Scientist: An arginine sits on a loop of our target, a SnoaL-like domain-containing protein from Cupriavidus, offering a positive charge beside a hydrophobic patch. The binder is a nanobody.

Target sequence: MTDMKSLAERLDRLEAAHAIRALKLRYLRACDDKDPEAMRACFVAEGAHIHYDRIGTFAGRDALVQCFAELACRPTLREMHFAGQGDIRVREDGTAEGSWDLAYLALDDASGSRTFLTGRYLDVYVRVEGAWVIRSTVFTTGLLSAGAG

Starting nanobody: QVQLQESGGGLVQAGGSLRLSCAASGRTYSISQVGWFRQAPGKEREFVATVYWLFHKPVYADFVKGRFTLSRDNAKNMVYLQMNSLKPEDTAVYYCGAPEEVSLEYRPENYDYWGQGTQVTVSS

Predicted starting complex, target first:
Amino acid sequence: MTDMKSLAERLDRLEAAHAIRALKLRYLRACDDKDPEAMRACFVAEGAHIHYDRIGTFAGRDALVQCFAELACRPTLREMHFAGQGDIRVREDGTAEGSWDLAYLALDDASGSRTFLTGRYLDVYVRVEGAWVIRSTVFTTGLLSAGAG
Amino acid sequence: QVQLQESGGGLVQAGGSLRLSCAASGRTYSISQVGWFRQAPGKEREFVATVYWLFHKPVYADFVKGRFTLSRDNAKNMVYLQMNSLKPEDTAVYYCGAPEEVSLEYRPENYDYWGQGTQVTVSS
């Protein structure tokens, strides 16, 4: 008999990776859809560490959501976040980590300005009451092109 | 790392207009926000307007809203402040500044890079 505990652990890791990919997609879509509460729900309630290169460091999810609501939640700013496949590993302590390549496009209809940005997220995830949430996310920019026209 | 240079100041009659320019050079790809401040003699430097590079959102101080307009030309790394309906109380040295990280607080101490300033004088 193949070791049933080993098969269950492998299945748990696959299901965790699937759930974490869904979580990251929900976060990125919350950004694109201008949905601050959907964004907030992707993070631990307390103590999230968030550092976004060229934007800043946020202590906790509420600080990030405030910045997002004030600066990005405007109908004239159209954004699109495209994440790569995600390299996800469940740790032995039950947390998980993920590495994500990002391509980001934005157009501001009011100014005609355009932004193209790439970079990489390095994330840490925890399970809270059966659901995966982001505990830590660090984004480092790669390419940045911004201009009018 | 980042250098800022203002231009476009001068003497103008009340009710007139001026256009200030802020030219950025050096590590300009790292600039996330540019703001305008002004300082009249004997007063502290005060916020006038800011624009966020990534988010394309201008913010204005209450006393200048409706009279001043921010714009930018990303290809030239320029930020412009169009000042209309100028009043004698707008007389000041105008500075452009940029913080190392995006700031939602519009205070001078949150800004890390500054130009040398350009004088605007509004006569009655």

Colleague: Every structure and binding verdict here comes from computation, not experiment. Numbering runs sequentially along each chain, without an antibody scheme.

Scientist: The starting design is our template. Its Tyr29, in CDR1, only grazes the target's Arg54. With Y29N, does it hold on any differently?

Colleague: Not really; predicted binding is about the same, so the template stays. Asn29 hydrogen-bonds with Arg54, including backbone to backbone, and binder Trp53 settles against that arginine, but the added contacts bring no clear benefit.

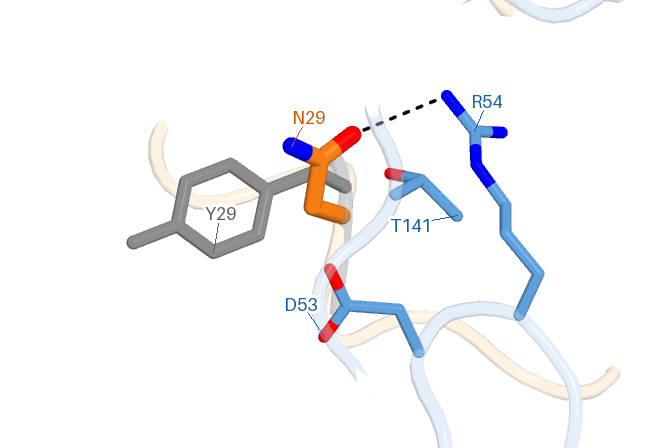
Y29N beside target Asp53, Arg54 and Thr141, with the old side chain gray, the new one orange and target residues blue. Only one of the repeated predictions is pictured each time, with dashes for its possible hydrogen bonds; the text goes by what most predictions agree on, which may be fewer bonds.

Scientist: Binder Tyr52 in CDR2 rests on target Leu71, and Leu104 in CDR3 meets target Glu70 and Leu71. Should we expect improvement from Y52F with L104D?

Colleague: No, expect a decline. No reliable bound arrangement emerges. Aspartate near Glu70 may be repelled, but this trial cannot separate the changes.

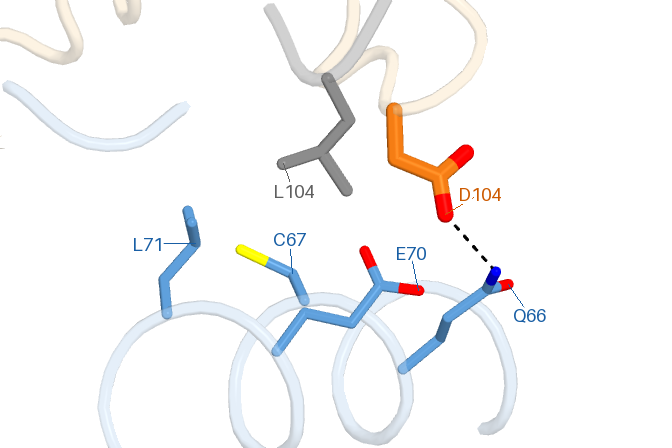
L104D near target Gln66, Cys67, Glu70 and Leu71.

Scientist: Does L104A alone, shortening that leucine against Glu70 and Leu71, make a better or worse binder?

Colleague: A worse one, by prediction, again without a dependable pose. The leucine's hydrophobic bulk probably helps seat CDR3 on this target helix.

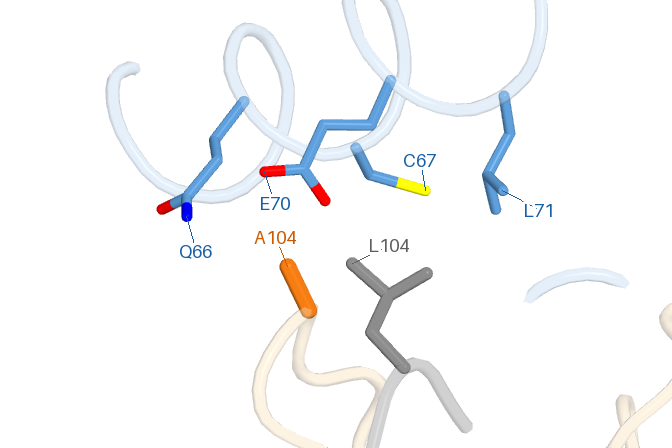
L104A near target Gln66, Cys67, Glu70 and Leu71.

Scientist: CDR2's Leu54 lies against target Ile55. In which direction does L54K push binding?

Colleague: Downward, in the prediction. The nanobody's placement becomes uncertain; a charged lysine is plausibly a poor partner for nonpolar isoleucine.

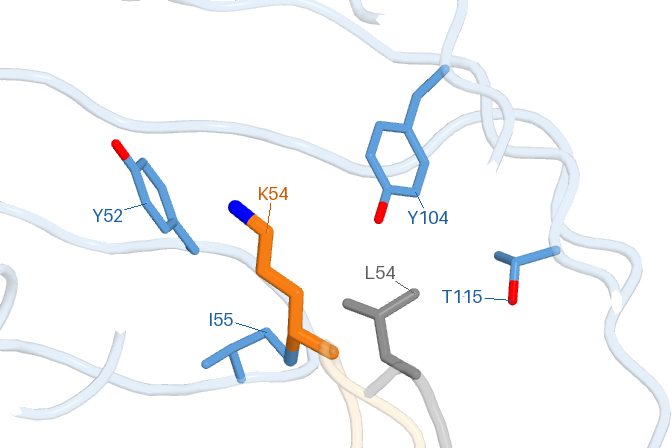
L54K among target Tyr52, Ile55, Tyr104 and Thr115.

Scientist: Back to binder Tyr29 and its faint contact with target Arg54. Does Y29D alter the hold?

Colleague: Yes, it is predicted to hold better, and becomes the template. Asp29 makes a backbone hydrogen bond to Arg54. Since neutral asparagine also bonds there without benefit, the negative charge is the likely advantage, although no salt bridge appears in this structure.

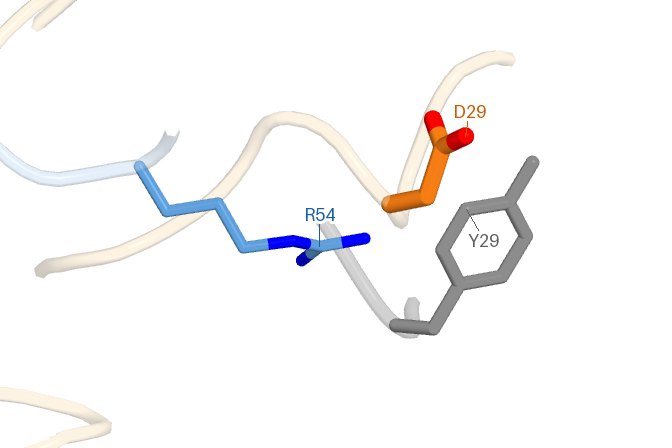
Y29D beside target Arg54.

Scientist: Lys57 in CDR2 hydrogen-bonds to target Glu70's backbone and leans on target Leu71 and Arg74. Would K57N be an improvement?

Colleague: No, a decline is expected. Asn57 keeps only the Arg74 contact, probably being too short to reach the helix.

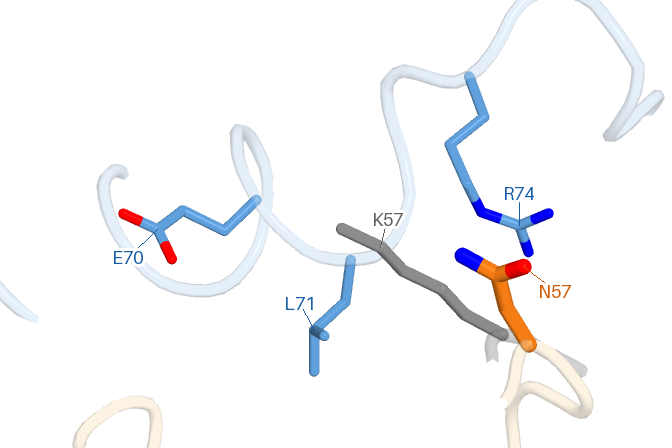
K57N near target Glu70, Leu71 and Arg74.

Scientist: CDR3's Val102 nestles against target Ile55, and their backbones hydrogen-bond. Is the binder better or worse with V102A?

Colleague: Far worse, as modelled, with no trustworthy pose. Alanine can make the same backbone bond, so valine's branched side chain presumably supplies packing that holds this segment in place.

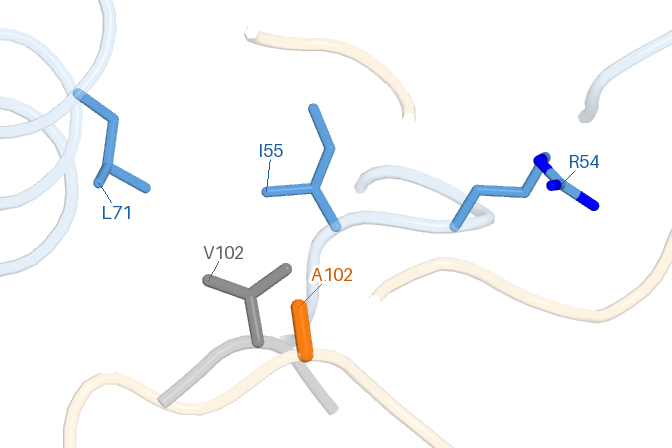
V102A near target Arg54, Ile55 and Leu71.

Scientist: Ser32 in CDR1 just brushes target Arg54. Which way does S32A move binding?

Colleague: Nowhere; predicted binding stays put, as does the template. Ala32 contacts target Arg54 and Ile55, and binder Trp53 meets Arg54. The serine hydroxyl seems dispensable.

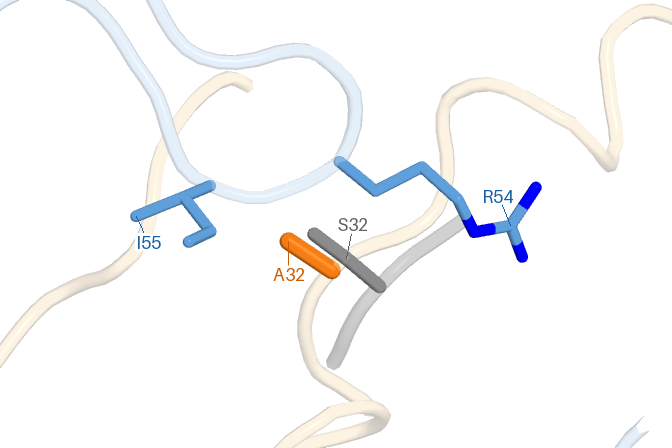
S32A beside target Arg54 and Ile55.

Scientist: If we use S32G at that same serine by Arg54, does the grip differ?

Colleague: Yes, the computed grip improves, and this becomes the template. Gly32 hydrogen-bonds backbone to backbone with target Ile55. Binder Asp29 now pairs backbones and forms a salt bridge with Arg54, despite nearing the target's negative Asp53. Binder Val102 loses its bond to Ile55, and binder Glu101 leaves target Gly56. Glycine's smallness or flexibility may let CDR1 approach more closely.

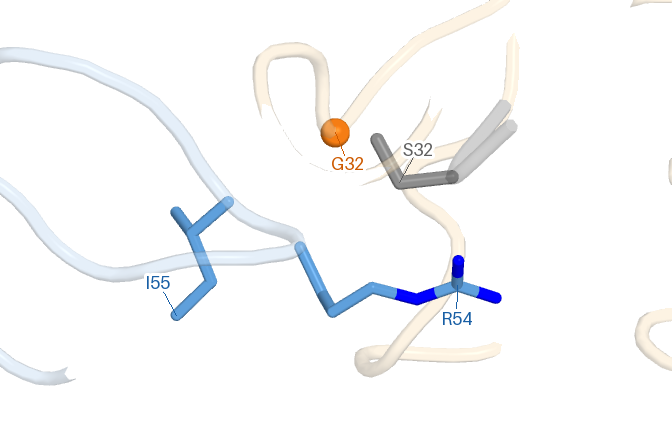
S32G beside target Arg54 and Ile55.

Scientist: In CDR3, Glu100 shares a backbone hydrogen bond with target Thr57, while Glu101 skims target Thr57 and Ala59. Should E100G with E101N improve things?

Colleague: Yes, improvement is expected, and both enter the template. Gly100 hardly meets the target, while Asn101 rests on Gly56 and hydrogen-bonds to Thr57's backbone. Binder Thr28 and Ile31 gain backbone bonds to Arg54, and binder Trp53 reaches target Leu144, though the bonds from binder Gly32 and Lys57 disappear. The loops may settle better together; neither change can take sole credit.

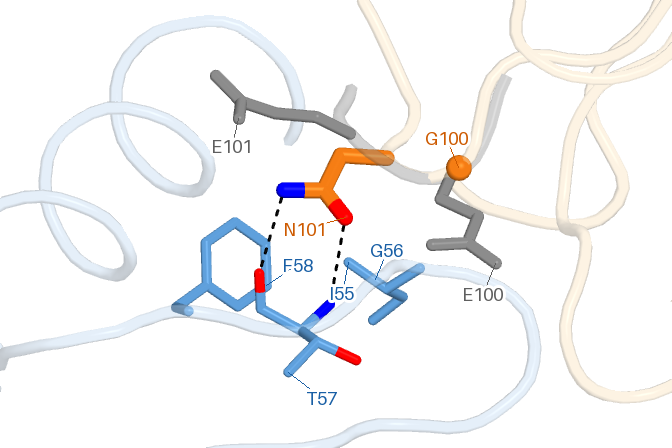
E100G and E101N along target Ile55, Gly56, Thr57 and Phe58.

Scientist: CDR2's Phe55 touches target Ile55, Leu71, Ala72 and Leu77, with a backbone hydrogen bond to target Arg74. Does F55M leave us a better or worse binder?

Colleague: A worse one, predictions say. Met55 retains only Leu71, suggesting that a flexible chain cannot fill this hydrophobic patch as the ring does.

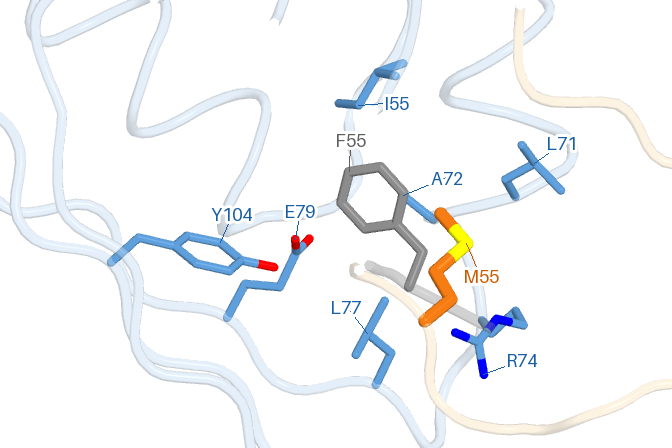
F55M among target Ile55, Leu71, Ala72, Arg74 and Leu77.

Scientist: Where does F55E, replacing the same ring in that patch, send binding?

Colleague: Sharply downward, as computed. Glu55 forms a salt bridge with Arg74, and binder Leu54 gains a backbone bond to target Thr115. But the ring's packing goes, as do binder contacts with target Thr141 and Leu144. A charge pair apparently cannot repay the lost hydrophobic cover.

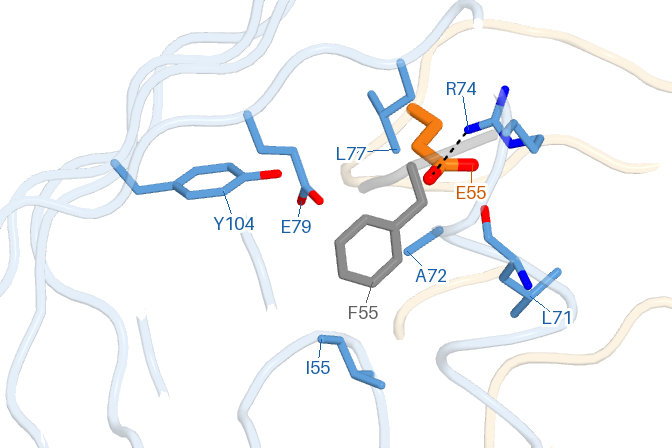
F55E among target Ile55, Leu71, Arg74, Leu77 and Glu79.

Scientist: In this template, Val102 again pairs backbones with target Ile55, and touches both it and Leu71. Does swapping in V102I affect the hold?

Colleague: Yes, the predicted hold is much weaker. Ile102 keeps those contacts and adds target Phe58 and Cys67, while binder Lys57 regains contacts. However, binder Thr28 and Ile31 lose their bonds to Arg54. Perhaps the extra bulk displaces CDR1, though the contacts do not fully explain so large a drop.

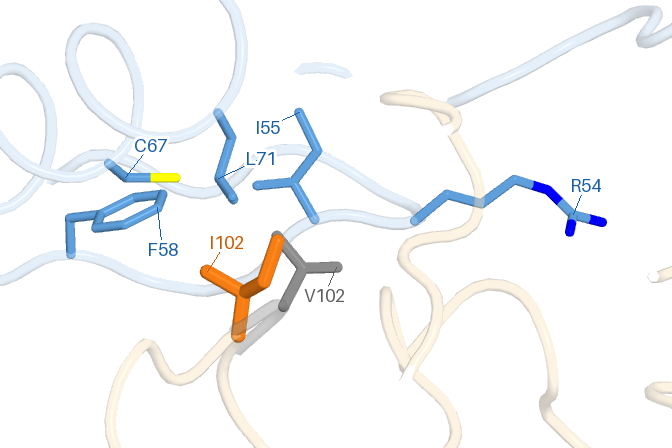
V102I among target Arg54, Ile55, Phe58, Cys67 and Leu71.

Scientist: Binder Gly32 now sits lightly by target Arg54 and Ile55. Can we expect a gain from G32Y?

Colleague: No, expect a decline. Tyr32 lies against target Arg54, Ile55 and Gly56, but Arg54 loses its salt bridge with binder Asp29 and its bond with Thr28. The ring probably crowds CDR1 out of position.

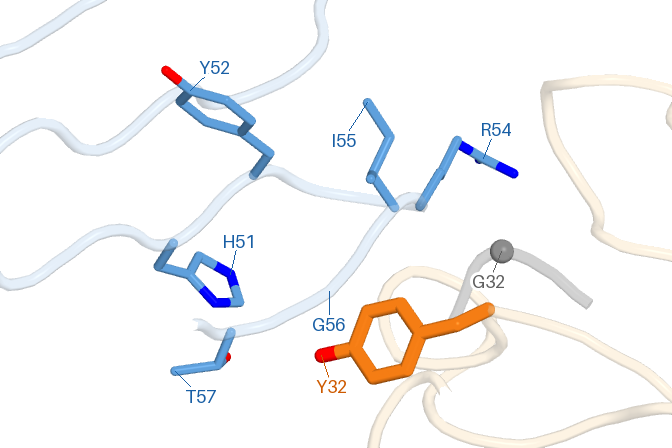
G32Y near target Arg54, Ile55, Gly56 and Thr57.

Scientist: In CDR3, Asn101 engages target Gly56 and Thr57, and Ser103 grazes target Leu71. Better or worse with N101L plus S103L?

Colleague: Far worse, by prediction. The nanobody shifts: Leu101 meets target Thr57 and Ala59, Leu103 finds no stable partner, and binder Val102 pairs backbones with Thr57. Binder Thr28 and Ile31 release Arg54, and Trp53 leaves target Leu144. Losing asparagine's hydrogen bond may contribute, but either change could be responsible.

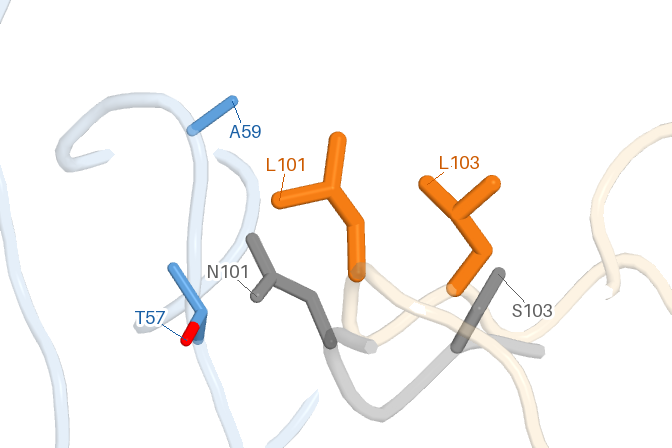
N101L and S103L with target Thr57 and Ala59.

Scientist: Which design comes out best overall?

Colleague: The template carrying Y29D, S32G, E100G and E101N. It is predicted to bind far better than the start, with a confidently modelled interface.

Its sequence: QVQLQESGGGLVQAGGSLRLSCAASGRTDSIGQVGWFRQAPGKEREFVATVYWLFHKPVYADFVKGRFTLSRDNAKNMVYLQMNSLKPEDTAVYYCGAPGNVSLEYRPENYDYWGQGTQVTVSS

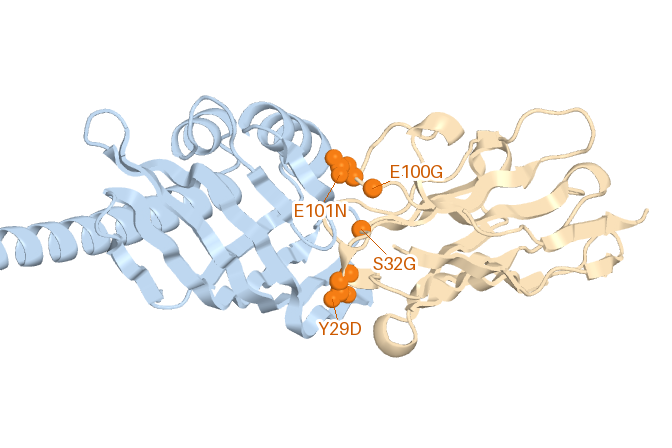
The whole final complex, with the target pale blue, the binder pale orange and side chains that differ from the start as orange spheres.

Scientist: So what does this target want from a binder?

Colleague: The predictions favor well-fitted hydrophobic cover over target Ile55 and Leu71: on the binder, a phenylalanine ring at 55, leucines at 54 and 104, and valine at 102, where both smaller and larger replacements fare badly. Around target Arg54, they favor a negative binder residue at 29 and glycine at 32. Along target Gly56 and Thr57, they favor binder Gly100 and Asn101 as a pair.

They disfavor putting charge into the hydrophobic patch, shortening binder Lys57, and adding bulk that disturbs CDR1's bonds to Arg54, even when that bulk makes new contacts.